User: My target is a eukaryotic CENP-V/GFA domain-containing protein, and my starting design is an 83-residue minibinder.

Target: MTTSIPDTPTFIPPNNSLTHDGWSNEDEATATCFCGKVQIVFPLKSPGLANTFLCNCTDCRKVTASMFATNFTTRDSHTRFSRGEDHLTLFVQDQTTTTGKNMINGFCKTCGTLMYRKSEGFEGMKFLRVGTVDDFKLHDTVLKPQHEQFVGCRVGWWSGVDDAKKYEKMME

Starting design: GLDPKNYSKAEIRTILRELEAEEDALLAKIRPKQYEVNQLRQSPDAKSPATKARIAALEVEVRALIDELNAVSKLEAKFDKAN

Predicted complex (target, then binder):
């Protein structure tokens, strides 16, 4: 940095610490969209944090625009928006199976960051996105995927997540 | 409070632009304050009484700004539905 430093940084690189304007402690952490308007506070411990998983399915690849999605499941009772809940655009995927379960995708209407997915078949739960989590240390620790779904859909140049339990479909 | 029924479509669009500008201004105040809190908590001085007091003061400011932002966002959503 030499002659011109922005007065308000738009992105702050990790330095073994938080990025963005998020926070974390022993019990909770934040996930924030790219532009900062939507922020979710979520639990780091059971029962609020239910699981961590990576999904290779084609729906996840399309909605994430990446070769896989890295997710974690939280209970709605332990999850809240600190700001920006009214700033979401919802994309509803109709499921035509015998289950009839819809999948709701919540995006920031300004920057397009996918903040959560919610299945009608998993009442009281949200699937949050590991990449939205502001404390980068959690990406490698608490939020490392313990489960890998749809391994038959995995792209051929990648061998998957070491030590994660493998599933041909969704985990139970 | 403000009721979208009392305004024309052109007035609603103007109000929406002003509300979005206010959201952006509030966020521009929130983000650096929270960033400063994060830096202070990671500093060697984090446990000192002076640093703890500065963190507490910043957190009060951030909460107040977040409350303002959420109120503006609710009003924006109300006018957005009427547009």
């Amino acid at each position: 940095m030499t002659t011109s430093i922005p007065d308000t940084p738009t992105f702050i690189p990790p330095n073994n610490s938080l990025t963005h304007d998020g926070w974390s402690n022993e019990d909770e952490a934040t996930a924030t969209c790219f532009c900062g308007k939507v922020q979710i506070v979520f639990p780091l411990k059971s029962p609020g944090l239910a699981n961590t998983f990576l999904c290779n399915c084609t729906d996840c690849r399309k909605v994430t625009a990446s070769m896989f999605a890295t997710n974690f499941t939280t209970r709605d009772s332990h999850t809240r928006f600190s700001r920006g809940e009214d700033h979401l655009t919802l994309f509803v995927q109709d499921q035509t199976t015998t289950t009839g379960k819809n999948m709701i995708n919540g995006f920031c209407k300004t920057c397009g960051t996918l903040m959560y997915r919610k299945s009608e078949g998993f009442e009281g739960m949200k699937f949050l996105r590991v990449g939205t989590v502001d404390d980068f240390k959690l990406h490698d620790t608490v939020l490392k995927p313990q489960h890998e779904q749809f391994v038959g859909c995995r792209v051929g140049w990648w061998s998957g997540v070491d030590d994660a339990k493998k599933y041909e479909k969704m985990m139970e | 409070g403000l009721d979208p029924k009392n305004y024309s479509k052109a007035e609603i669009r103007t109000i929406l632009r002003e509300l979005e500008a206010e959201e952006d201004a509030l966020l521009a105040k929130i983000r650096p304050k929270q960033y400063e809190v994060n830096q202070l908590r990671q500093s060697p001085d984090a446990k000192s009484p002076a640093t703890k007091a500065r963190i507490a003061a910043l957190e009060v400011e951030v909460r107040a700004l977040i409350d303002e932002l959420n109120a503006v966002s609710k009003l924006e959503a109300k006018f957005d539905k009427a547009n």

How does the binder sit?

Model: It lays two helices across the target's loops and strands. On helix 1, Asp24 forms a salt bridge with target Lys37, and Leu27 rests against target Gly36, Lys37 and Arg83. Binder Arg31 and Gln34 meet target Asp21. On helix 2, Asn70 hydrogen-bonds to the backbone of target Ser82, and Glu76 pairs with target Lys109. All structures and outcomes here are computed, not measured.

User: What does Pro32→Lys + Ile66→Glu do to the binder?

Model: Pro32 grazes target Thr8, and Ile66 grazes target Ser82 and Arg83. The mutant ranks far higher and becomes the parent, the base for further mutations. Lys32 has no lasting contact and Glu66 only brushes target Gln39 and Ser82, so the contacts don't explain the gain.

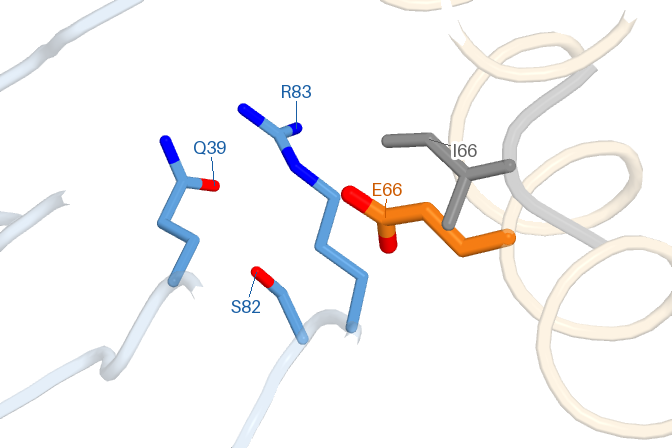
Ile66→Glu near target Gln39, Ser82 and Arg83, with the old side chain gray, the new one orange and target residues blue. These views use one predicted model apiece and draw its polar contacts as dashes; a bond that most other predictions lack is treated as absent in the text.

User: What about Glu66→Val + Asp80→Glu?

Model: Glu66 lightly touches target Gln39 and Ser82, while Asp80 pairs with target Lys109. Computed binding goes down sharply, and no reliable pose emerges. Losing an acid near target Arg83 may matter, though this mutant cannot separate the two changes.

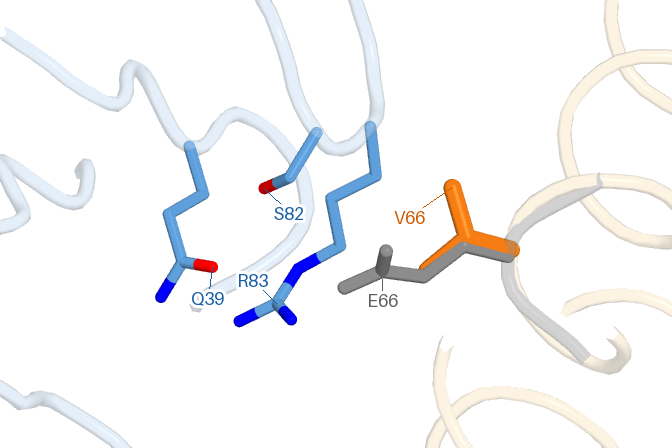
Glu66→Val, laid onto the parent's pose, near target Gln39, Ser82 and Arg83.

User: And Gln34→Met?

Model: Gln34 lies against target Asp21 and Trp23. Predicted affinity is lower. Methionine keeps both contacts, suggesting that a polar amide suits this spot beside an acid better than a hydrophobic chain.

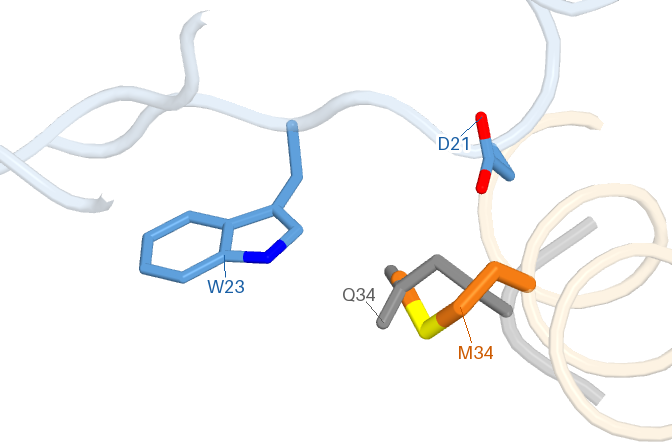
Gln34→Met beside target Asp21 and Trp23.

User: How does Leu27→Val + Glu66→Tyr + Lys74→Pro fare?

Model: Leu27 leans on target Lys37 and Arg83, Glu66 skims target Gln39 and Ser82, and Lys74 just reaches target Asp86. This mutant ranks far lower. Tyr66 hydrogen-bonds to target Arg83, but Val27 loses target Lys37, the pose shifts, and binder Asn70 loses its hydrogen bond. Valine may be too short, and proline may distort helix 2.

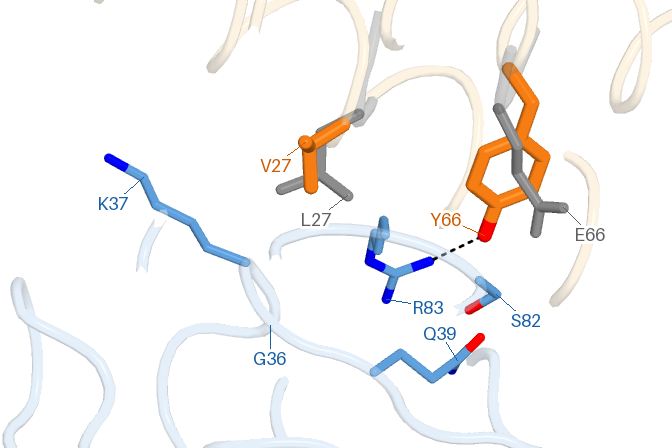
Glu66→Tyr and Leu27→Val among target Gly36, Lys37, Gln39, Ser82 and Arg83.

User: What about Leu27→Ala + Tyr35→Arg + Asp80→His?

Model: Leu27 covers target Lys37 and Arg83, Tyr35 meets target His20, and Asp80 pairs with target Lys109. The combination is expected to reduce affinity greatly. No dependable pose results, perhaps because it removes hydrophobic bulk and a salt bridge together.

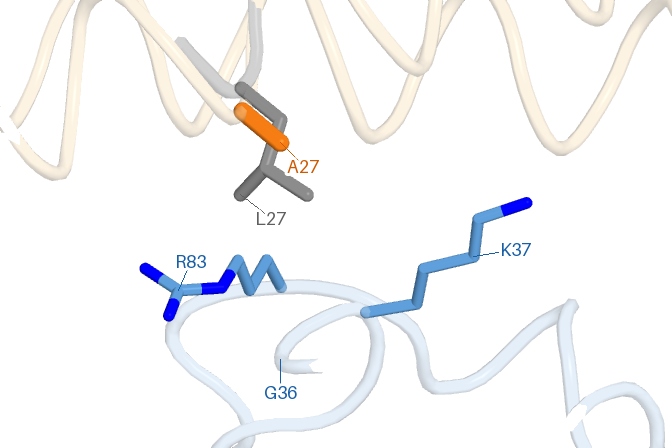
Leu27→Ala, laid onto the parent's pose, near target Gly36, Lys37 and Arg83.

User: And Arg31→His + Asn38→Trp + Lys74→His?

Model: Arg31 forms a salt bridge with target Asp21, Asn38 hydrogen-bonds to the target backbone at His20 and Gly22, and Lys74 grazes target Asp86. Computed binding goes down. His31, Trp38 and His74 hydrogen-bond to the target's Asp21, Leu18 backbone and Asp86, respectively. These and other gains may not repay losing the salt bridge, Asn38's bonds and binder Gln34's contact with target Trp23.

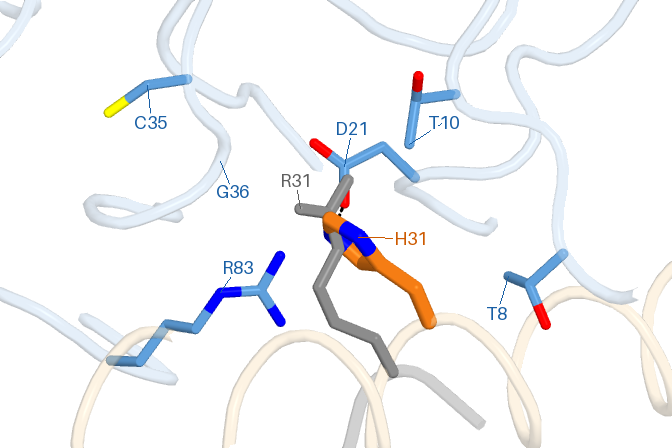
Arg31→His among target Thr8, Thr10, Asp21, Cys35, Gly36 and Arg83.

User: What does Arg31→Asp do?

Model: Arg31 pairs with target Asp21 but sits near the target's positive Arg83. The mutant ranks lower. The pose shifts, and Asp31 hydrogen-bonds to the target backbone at His20 and Asp21. It also puts acid beside acid, probably turning attraction into repulsion.

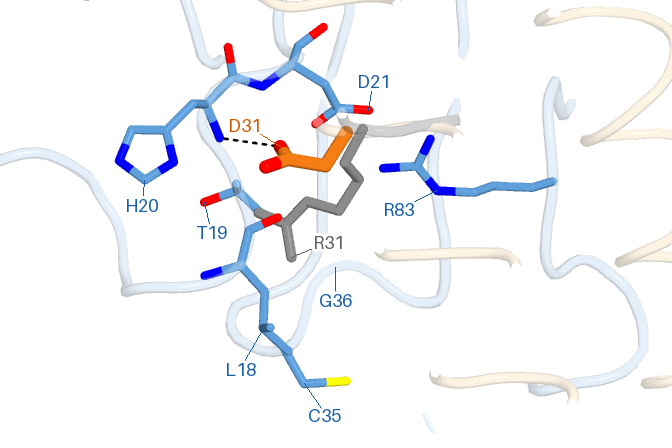
Arg31→Asp with target residues including His20, Asp21 and Arg83.

User: How about Arg31→His + Ser73→Asn + Lys74→Asn?

Model: Arg31 has its salt bridge to target Asp21, while Ser73 and Lys74 both skim target Asp86. Predicted affinity is much lower. Without a trustworthy pose, the cause is unclear.

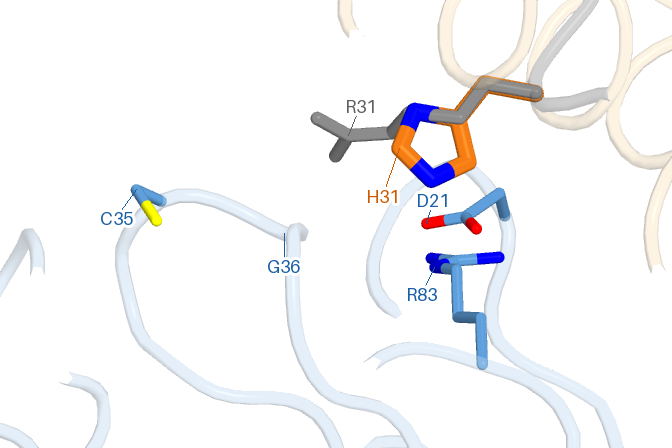
Arg31→His, laid onto the parent's pose, near target Asp21, Cys35, Gly36 and Arg83.

User: And Asn70→Leu?

Model: Asn70 hydrogen-bonds to the backbone of target Ser82. Computed binding goes down steeply, and the binder cannot be placed with confidence. Leucine is similar in size but its side chain cannot make that bond, which suggests the amide anchors helix 2.

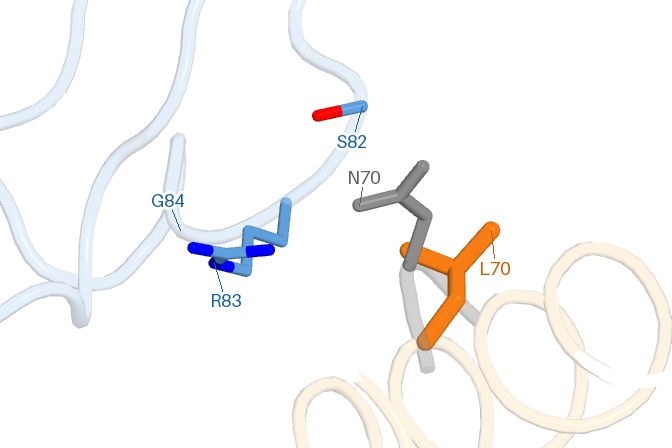
Asn70→Leu beside target Ser82, Arg83 and Gly84.

User: What happens with Asp80→Glu alone?

Model: Asp80 forms a salt bridge with target Lys109. The ranking is essentially unchanged, so the parent stays. Glu80 keeps the bridge, so either length seems acceptable. This points to Glu66→Val as the likelier cause of the earlier double mutant's drop.

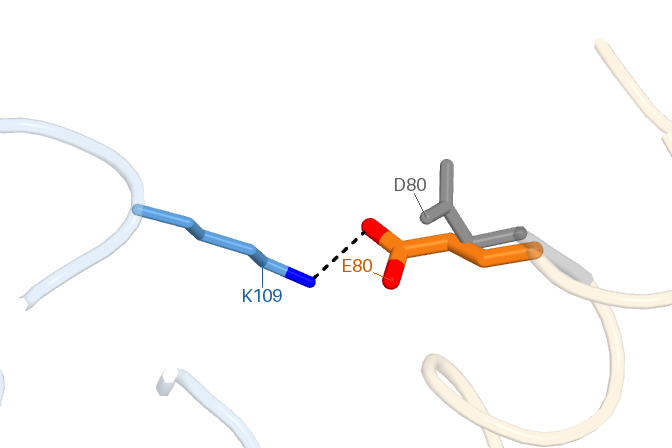
Asp80→Glu beside target Lys109.

User: What about Leu27→Phe + Arg63→His + Glu76→Leu?

Model: Leu27 rests on target Lys37 and Arg83, Arg63 has no stable contact, and Glu76 only brushes target Lys109 in this parent. The mutant ranks far lower. Phe27 touches target Gly36, Lys37 and Arg83, but the pose shifts, and neither His63 nor Leu76 holds a contact. The larger ring may displace the binder, though its effect isn't isolated.

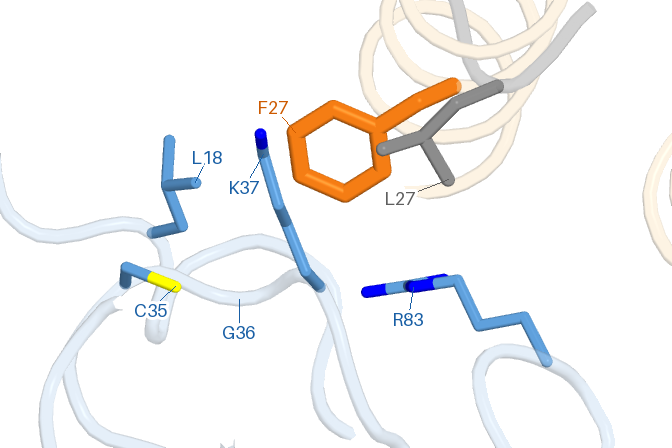
Leu27→Phe among target Leu18, Cys35, Gly36, Lys37 and Arg83.

User: And Leu27→Tyr + Ser73→Ala + Glu76→Arg?

Model: Leu27 sits against target Lys37 and Arg83, while Ser73 and Glu76 graze target Asp86 and Lys109, respectively. Predicted affinity is far lower, with no convincing pose. Tyrosine could crowd its site, and Arg76 could repel target Lys109.

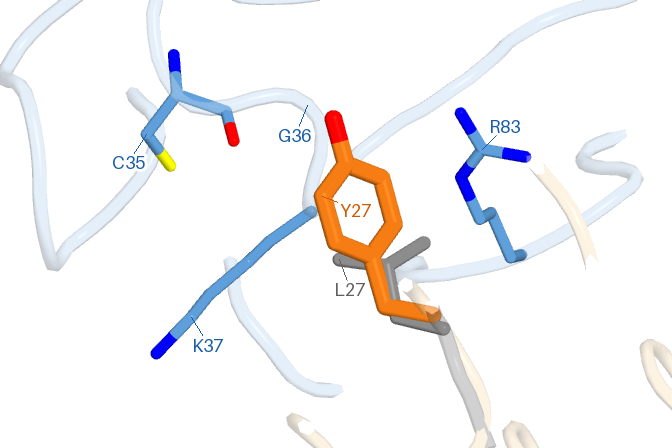
Leu27→Tyr, laid onto the parent's pose, near target Cys35, Gly36, Lys37 and Arg83.

User: How does Arg31→Gln + Tyr35→Arg + Glu76→Gln fare?

Model: Arg31 pairs with target Asp21 close to target Arg83, Tyr35 lies on target His20, and Glu76 skims target Lys109. Computed binding goes up, making this the parent. Gln31 and Arg35 both contact target Asp21, and Gln76 hydrogen-bonds to target Lys109. Moving the positive charge one helical turn may ease repulsion from target Arg83 while keeping it near the acid.

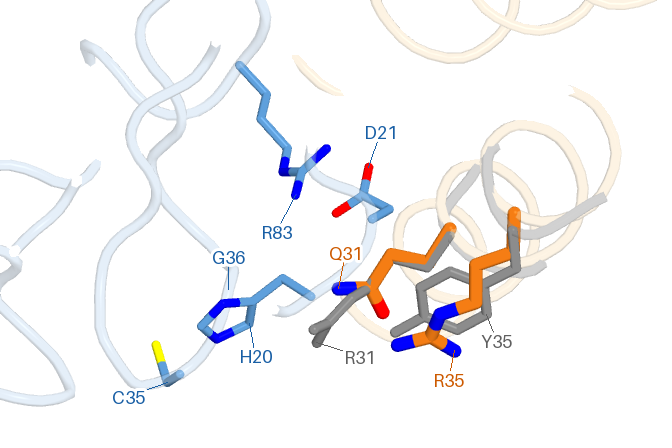
Arg31→Gln and Tyr35→Arg with target residues including His20, Asp21 and Arg83.

User: What about Gln31→Arg + Arg35→Ser + Val60→Ala?

Model: Gln31 and Arg35 lie against target Asp21, and Val60 has no persistent target contact. This ranks much lower. Arg31 regains its salt bridge, Ser35 meets target His20, and binder Glu66 pairs with target Arg83. Those contacts don't explain the drop, though losing Arg35 beside the acid may contribute.

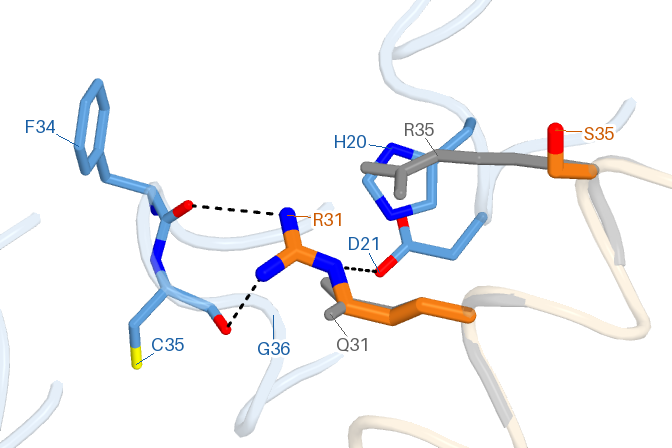
Gln31→Arg and Arg35→Ser, with the parent laid onto the mutant's pose, near target His20, Asp21, Phe34, Cys35 and Gly36.

User: And Gln31→Arg by itself?

Model: Gln31 rests against target Asp21. The reversal is expected to reduce affinity. Arginine adds a salt bridge there and hydrogen bonds to target Leu18, Thr19 and Cys35, but again approaches target Arg83. Repulsion plausibly outweighs the extra bonds.

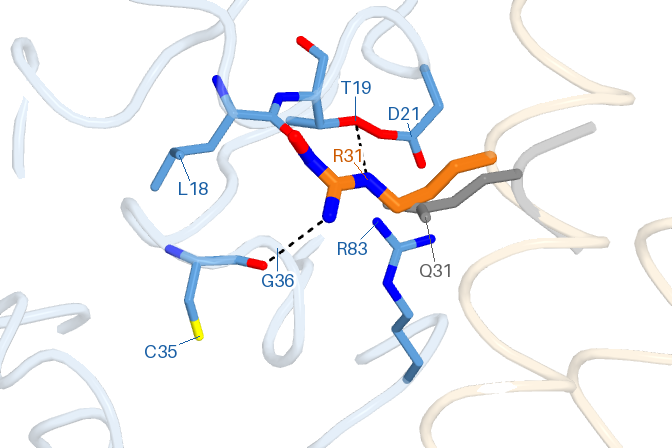
Gln31→Arg among target Leu18, Thr19, Asp21, Cys35, Gly36 and Arg83.

User: What does Ser73→Phe do?

Model: Ser73 makes only glancing contact with target Asp86. Predicted affinity is higher, and the mutant becomes the parent. Phe73 spreads across target Lys37, Gly84, Asp86 and His87, probably covering surface that serine cannot reach. Binder Glu23 and Glu66 gain salt bridges to target Lys37 and Arg83, respectively, while binder Arg35 loses its contact with target Asp21.

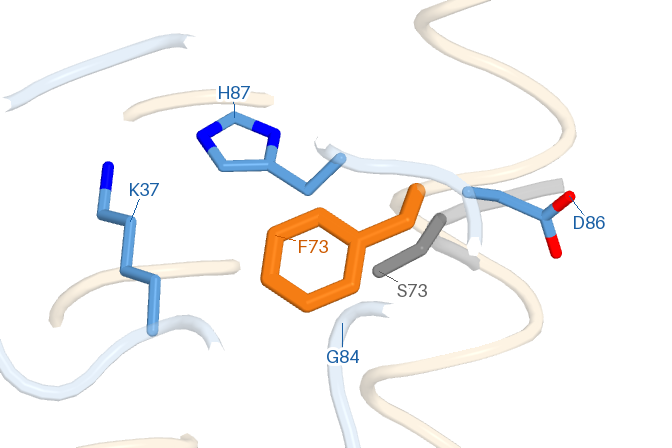
Ser73→Phe beside target Lys37, Gly84, Asp86 and His87.

User: Which design is best overall?

Model: This latest parent, which ranks far higher than the start and has a confidently predicted interface. It carries Arg31→Gln + Pro32→Lys + Tyr35→Arg + Ile66→Glu + Ser73→Phe + Glu76→Gln.

Final design: GLDPKNYSKAEIRTILRELEAEEDALLAKIQKKQREVNQLRQSPDAKSPATKARIAALEVEVRALEDELNAVFKLQAKFDKAN

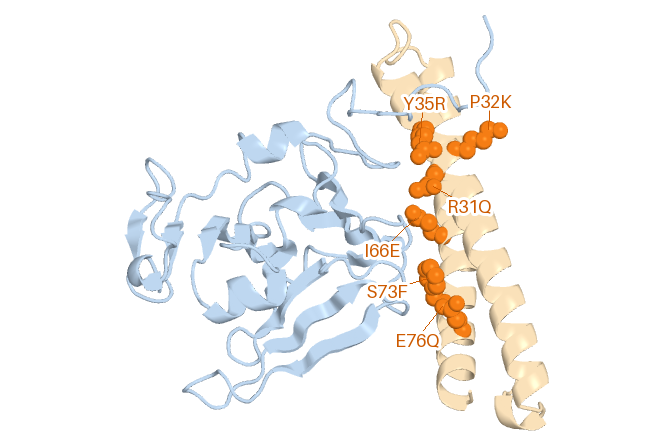
The final complex, with the target pale blue, the binder pale orange and side chains that differ from the start as orange spheres.

User: What does this target want from a binder?

Model: The predictions favor acids facing its positive residues: binder Glu23 and Asp24 at target Lys37, Glu66 at target Arg83, and Asp80 or Glu80 at target Lys109. They favor neutral amides too, with binder Gln31 and Gln34 beside target Asp21, and Asn70 bonding to the target backbone at Ser82 and Gly84. Binder Asn38 similarly holds target Gly22, though no single mutation tests it. Binder Leu27 and Phe73 supply hydrophobic packing.

On the binder, they argue against arginine or aspartate at 31, and against hydrophobic replacements for the amides at 34 and 70. Smaller or aromatic residues at 27 also look risky, although each appears only alongside other mutations.